A site that mixes exposed aromatic and aliphatic side chains with charged and polar groups asks a binder to cover nonpolar surface without stranding the polar groups beside it. Here the site is a largely helical face of a transposon-transfer assisting family protein from Anaerotruncus rubiinfantis, and the binder is a 112-residue nanobody.

Target sequence: MNPFTTEEMALLCLYDTSSRANLLNDLYTVRPYIDDPEMLVLSKSAASKLIHMSKEDFDRIVFKSPLPQESGADGC

Starting binder: EVQLVESGGGLVQAGGSLRLSCVASGIIISEHDIAWYRQPPGNERDWVATIHGGVPVYADSVKGRFTVSRDNAKNTLYLQMNSLEPEDTATYYCWDFDERIWGQGTLVTVSS

A model of the two together, with the target as the first chain:
Amino acid sequence: MNPFTTEEMALLCLYDTSSRANLLNDLYTVRPYIDDPEMLVLSKSAASKLIHMSKEDFDRIVFKSPLPQESGADGC
Amino acid sequence: EVQLVESGGGLVQAGGSLRLSCVASGIIISEHDIAWYRQPPGNERDWVATIHGGVPVYADSVKGRFTVSRDNAKNTLYLQMNSLEPEDTATYYCWDFDERIWGQGTLVTVSS
Repeated sequence: MNPFTTEEMALLCLYDTSSRANLLNDLYTVRPYIDDPEMLVLSKSAASKLIHMSKEDFDRIVFKSPLPQESGADGC
Repeated sequence: EVQLVESGGGLVQAGGSLRLSCVASGIIISEHDIAWYRQPPGNERDWVATIHGGVPVYADSVKGRFTVSRDNAKNTLYLQMNSLEPEDTATYYCWDFDERIWGQGTLVTVSS
């Protein structure tokens, strides 16, 4: 089950999704520099879900851009 | 008025240990997302560690060597740094994600 919303998935695809640790590192490193309140809410929500998720659950997630022209073969 | 004040930095030999403190005022530390960051000389600030809802989370570069904790009665966030390496040399800051403020920082220098 994918716990991320469409908007959260689009955000996460901007970062290194190869592991839970790498993704969290990217999210936390950039967060102080995010000025857009809506992006901050998405970043906080996604990070909270990642923190409470097991490694096994993370490894089952397929990170794929929700946009039609990016839904091709490359994932993020 | 919200303030974060870091302390505990200094000069230490490689392999040594230090404990940093971040004392918060104007907020209740357990109700805020607060984390440790560090800025090596001439570089950007990097994330080090967060304690979120009692769950510590670490950057890979410090995992196993650093431990974040907090003392709610003292309104203080701690960073225990063990097995220090010269690459850990940086000014260490705490950051409040909700208030979006930095502390003034405490300098850690690890000599080889």

All complexes described are computed models, so every binding outcome is a prediction rather than a measurement. Numbering is sequential along each chain, not by an antibody scheme. Initially, binder framework residues Y37, W47 and W102 cover target N25, Y28, T29 and P32 between them. CDR2 meets target Y28, S48 and I51, while CDR3 gathers around target R31 and P32. Each step applies one or more swaps to the incumbent, the best design so far.

Step 1 makes the swap V55L in CDR2, where valine rests against target I51. The swap is predicted to make the nanobody bind better, and it is carried forward. Leucine keeps that contact, and binder R100 gains one with target L40. The longer side chain may fit the nonpolar surface more comfortably.

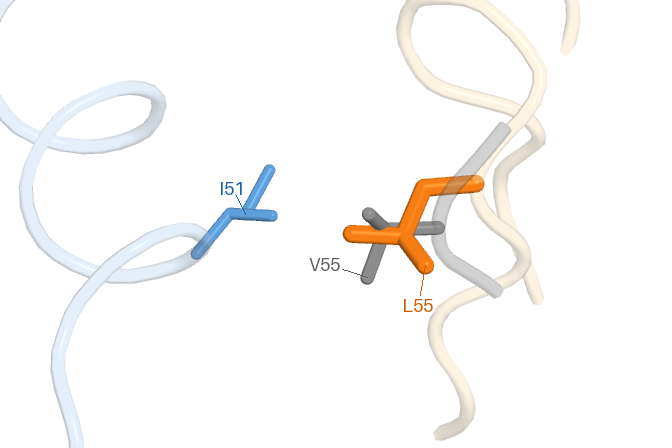
Binder swap V55L beside target I51, with the old side chain in gray, the new one in orange and the target in blue. In every panel, a dashed line is a polar contact in that particular model; only those that persist from model to model count as bonds in the text.

Step 2 introduces G53E at a CDR2 glycine with no stable target contact. Against the incumbent, G53E is predicted to give a better binder, and it is retained. Glutamate only grazes target H52, but binder F97 now reaches target P32, and binder R100 trades target L40 for a salt bridge with target D35. The benefit may therefore be indirect.

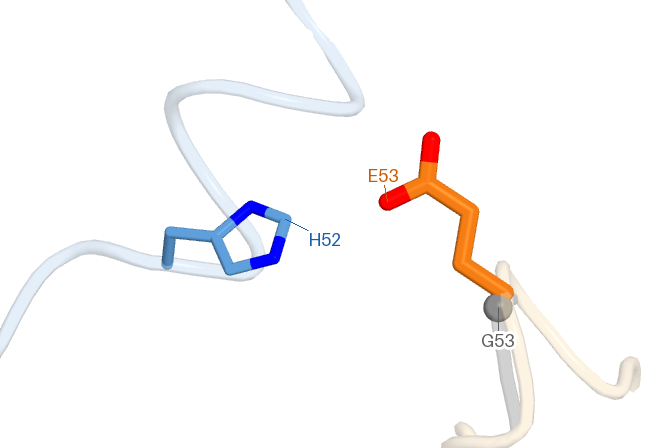
Binder swap G53E with target H52.

Step 3 combines T50S+L55I+F97V. In CDR2, T50 lies against target Y28 and L55 now only brushes target I51; in CDR3, F97 covers target Y28, R31 and P32. This variant should bind far less avidly than the incumbent and is dropped. S50 keeps target Y28, I55 meets target I51 and H52, and V97 contacts target R31 and K44. Binder W47 loses target T29. Reduced aromatic packing may contribute, but no swap is isolated.

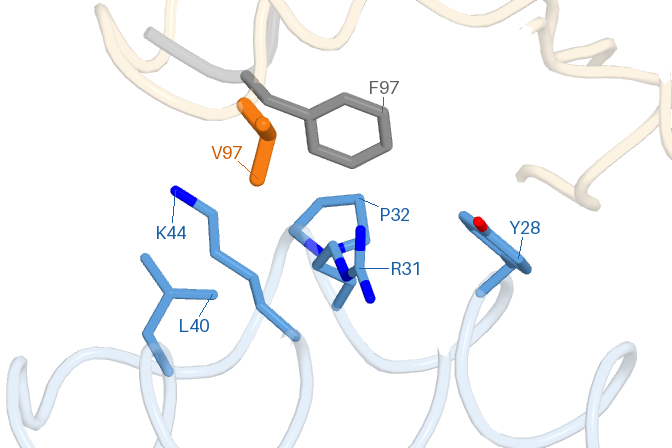
Binder swap F97V among target Y28, R31, P32, L40 and K44.

Step 4 tests R100K in CDR3. The arginine hydrogen-bonds to the backbone of target P32 and I34 and pairs with target D35. In the model, R100K appears inconsequential for binding, and the incumbent stands. Lysine gives up those interactions and merely skims target L40, suggesting that they are dispensable when a flexible cation remains.

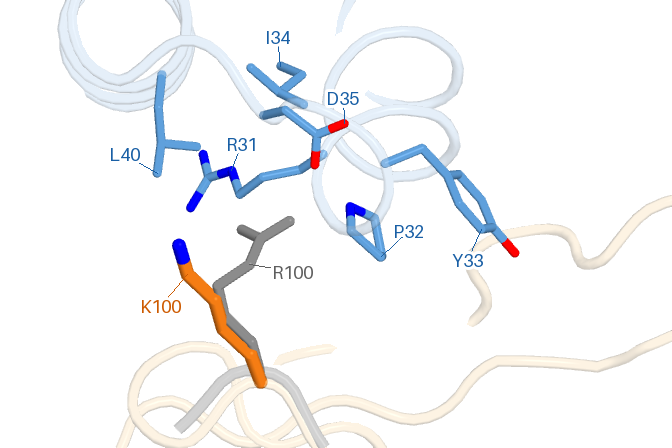
Binder swap R100K near target P32, I34, D35 and L40.

Step 5 applies T50K to the threonine that sits against target Y28. The predicted binding outlook is negative, so threonine stays. Lysine still contacts target Y28, but binder F97 no longer does. A long, charged side chain probably disturbs the packing around this ring.

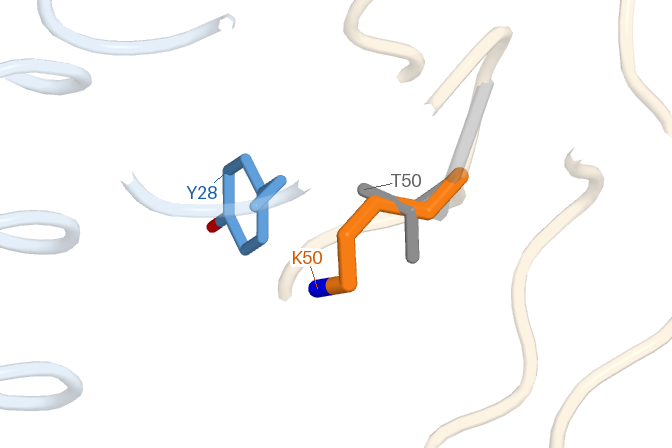
Binder swap T50K beside target Y28.

Step 6 makes A59Y in CDR2, where alanine has only glancing contact with target N25. With A59Y in place, the modelled binder appears to underperform the incumbent, and the swap is discarded. Tyrosine does settle against target N25, so the contacts do not explain the decline.

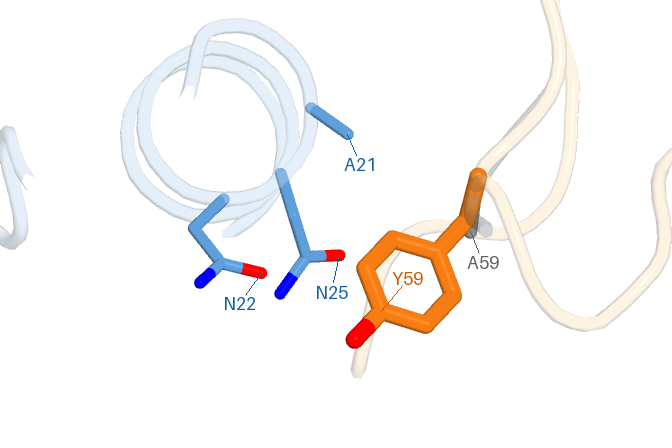
Binder swap A59Y with target A21, N22 and N25.

Step 7 joins H52L+F97I+R100K. Binder H52, in CDR2, hydrogen-bonds to target S48 and touches target I51; F97 covers target Y28, R31 and P32; R100 engages target P32, I34 and D35. The set is predicted to make the nanobody bind far worse and is not kept. L52 contacts target A47 and I51, I97 lies against target R31, L40 and K44, and K100 makes only marginal contacts. Binder W47 again loses target T29. Since R100K alone is neutral, suspicion falls on the other two swaps.

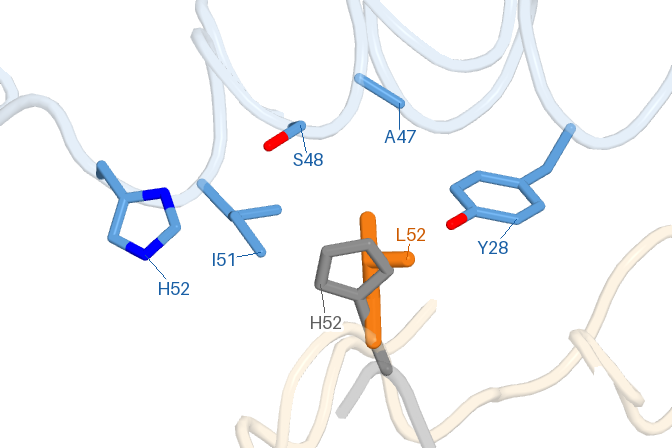
Binder swap H52L among target Y28, A47, S48, I51 and H52.

Step 8 returns to the threonine beside target Y28 with T50Y. The swap is predicted to leave a much poorer binder than the incumbent, which remains. Tyrosine contacts target Y28, but binder F97 loses that ring and binder W47 loses packing against target T29. As with lysine, a large residue here seems to displace its neighbours.

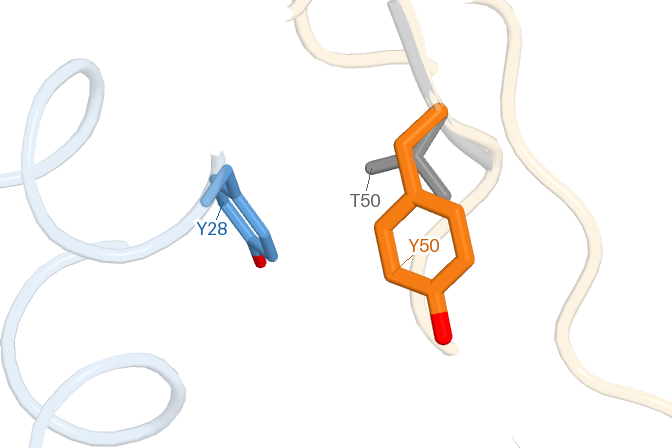
Binder swap T50Y beside target Y28.

Step 9 makes H52M, replacing the binder histidine that bonds to target S48 and touches target I51. H52M appears strongly detrimental to predicted binding and is rejected. Methionine lies against target A47, S48 and I51, while binder E53 takes over hydrogen bonding to target S48. Apparently neither replaces a compact polar ring that can both pack and hydrogen-bond.

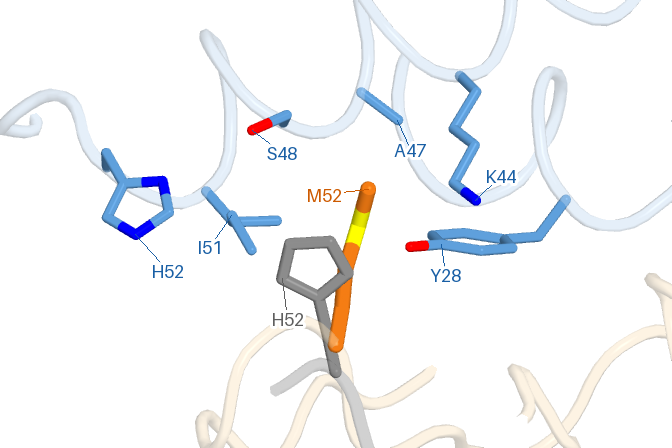
Binder swap H52M near target A47, S48 and I51.

Step 10 combines V57Y+F97M+R100T. V57, in CDR2, touches target I51, F97 spans target Y28, R31 and P32, and R100 engages target P32, I34 and D35. The predicted binding outlook is strongly negative, and the incumbent is unchanged. The variant cannot be placed reliably on the target, so there are no new contacts to interpret and no single swap to blame.

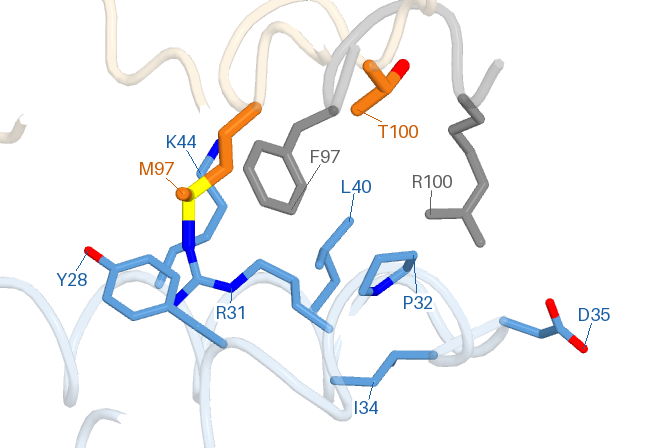
Binder swaps F97M+R100T with target Y28, R31, P32, I34 and D35.

Step 11 tests V57L, lengthening the valine that meets target I51. This variant should bind less avidly than the incumbent and is set aside. Leucine touches both target Y28 and I51, but binder H52 loses its packing and hydrogen bond with target S48. The added nonpolar contact may not repay leaving that histidine without a bonding partner.

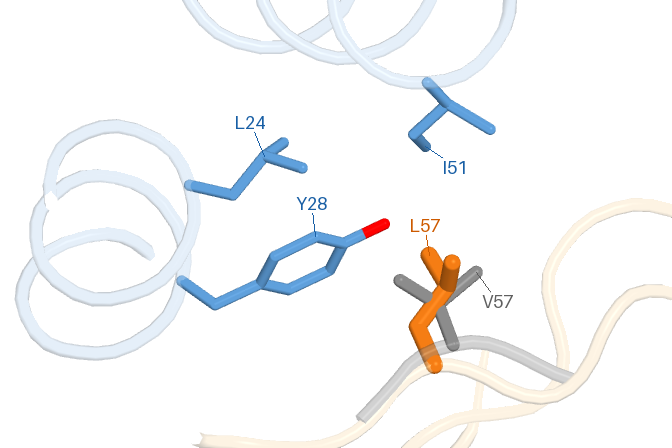
Binder swap V57L among target L24, Y28 and I51.

Step 12 applies R100W to the arginine that bonds to target D35 and the backbone of target P32 and I34. With R100W in place, the binder is expected to fall far short of the incumbent, so arginine stays. Tryptophan rests on target P32 and I34 without those polar bonds. Because lysine also loses them at no evident cost, ring bulk or loss of positive charge is the likelier cause.

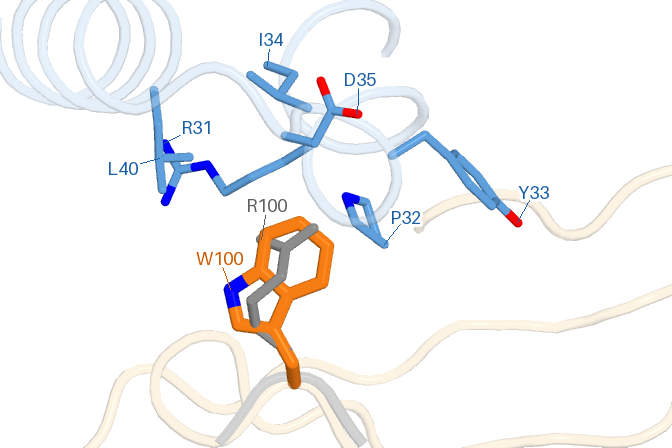
Binder swap R100W near target P32, I34, D35 and L40.

Step 13 joins T50I+V57S+F97D. T50 touches target Y28, V57 touches target I51, and F97 covers target Y28, R31 and P32. The set is predicted to make the nanobody bind better, and this variant becomes the incumbent. I50 keeps target Y28, while S57 scarcely reaches target I51. D97 forms a salt bridge with target R31 and a backbone hydrogen bond with target K44. Binder E53 and L55 both engage target H52, although binder R100 loses target D35. Charge pairing plausibly helps, but the credit belongs to the swaps jointly.

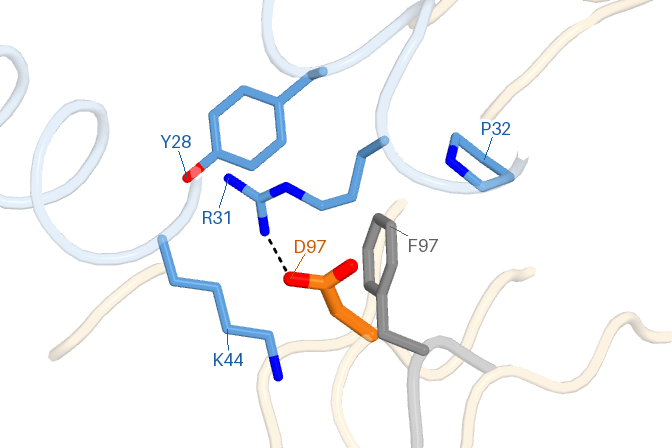
Binder swap F97D among target Y28, R31, P32 and K44.

Step 14 makes D97H, replacing the aspartate that engages target R31 and K44. Against the incumbent, D97H is predicted to give a far poorer binder, and aspartate is retained. Histidine touches target R31 and L40 without the salt bridge or hydrogen bond, and binder R100 loses a bond to the backbone of target R31. This supports a role for negative charge here, at least in this background.

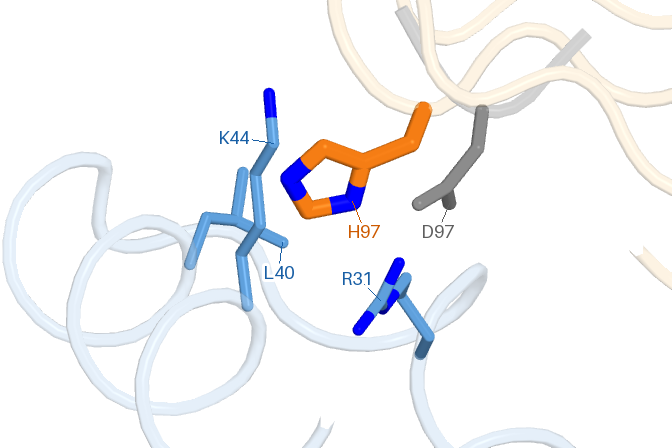
Binder swap D97H with target R31, L40 and K44.

Step 15 introduces S57E at the serine that grazes target I51. The variant should bind about as avidly as the incumbent and is not adopted. Glutamate contacts target I51 and forms a salt bridge with target R20. Meanwhile binder H52 shifts its hydrogen bond from target S48 to target Y28, and binder L55 loses target H52. Gains and losses may cancel.

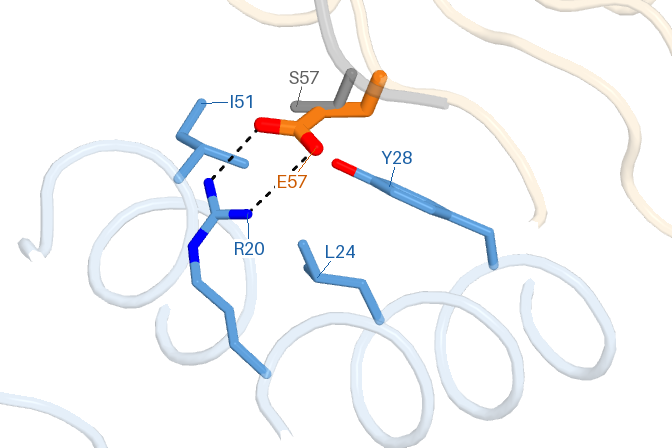
Binder swap S57E among target R20, L24, Y28 and I51.

Step 16 combines E53Y+L55M+S57W. E53 hydrogen-bonds to target H52, L55 lies against target I51 and H52, and S57 brushes target I51. The combination appears strongly detrimental to predicted binding and is discarded. Y53 and M55 both rest on target H52, and W57 spreads over target R20, L24 and I51. The lost hydrogen bond or the added bulk could be responsible, but their effects cannot be separated.

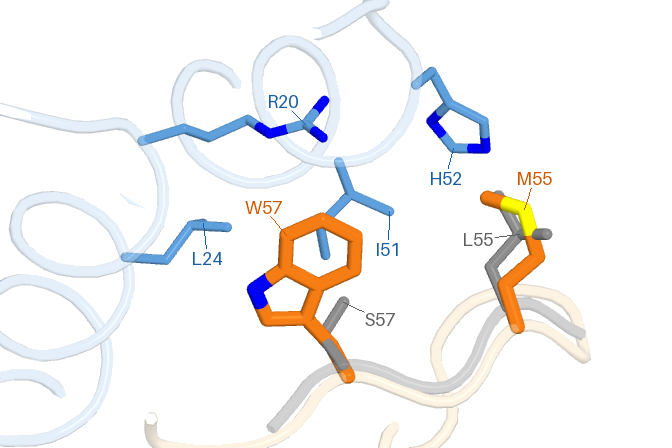
Binder swaps L55M+S57W with target R20, L24, I51 and H52.

The best design overall comes from step 13 and carries T50I+G53E+V55L+V57S+F97D. It is predicted to bind far better than the starting nanobody, with a confidently modelled interface.

Final binder: EVQLVESGGGLVQAGGSLRLSCVASGIIISEHDIAWYRQPPGNERDWVAIIHEGLPSYADSVKGRFTVSRDNAKNTLYLQMNSLEPEDTATYYCWDDDERIWGQGTLVTVSS

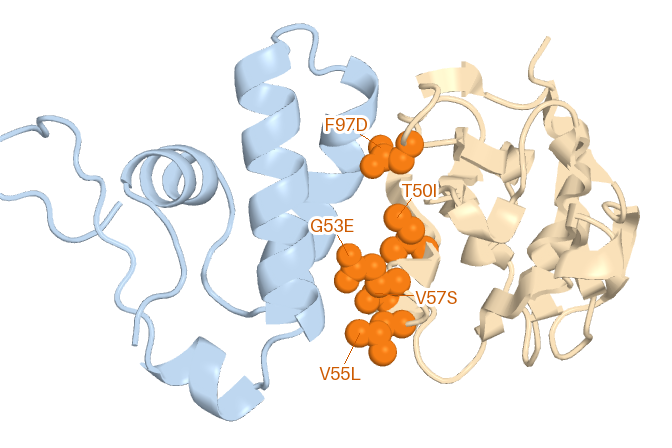
The whole final complex, with the target in pale blue, the binder in pale orange and side chains that differ from the start as orange spheres.

The predictions favor an aromatic platform flanked by well-matched polar groups. Binder Y37, W47, W95 and W102, none of them varied, cover the region around target Y28 and P32. Binder position 50 suits a compact, beta-branched residue, threonine or isoleucine, against target Y28. Histidine at 52, glutamate at 53 and leucine at 55 serve the patch of target S48, I51 and H52, while position 57 accepts serine or glutamate. In CDR3, the models prefer aspartate at 97 facing target R31, alongside D98 paired with target K44, and arginine or lysine at 100.

The predictions disfavor lysine or tyrosine at binder position 50, nonpolar replacements at 52, leucine at 57, tyrosine at 59, histidine at 97 and tryptophan at 100. Aromatics at 57 are also suspect, though tested only in combinations. On this target, added bulk often makes new contacts without improving predicted binding.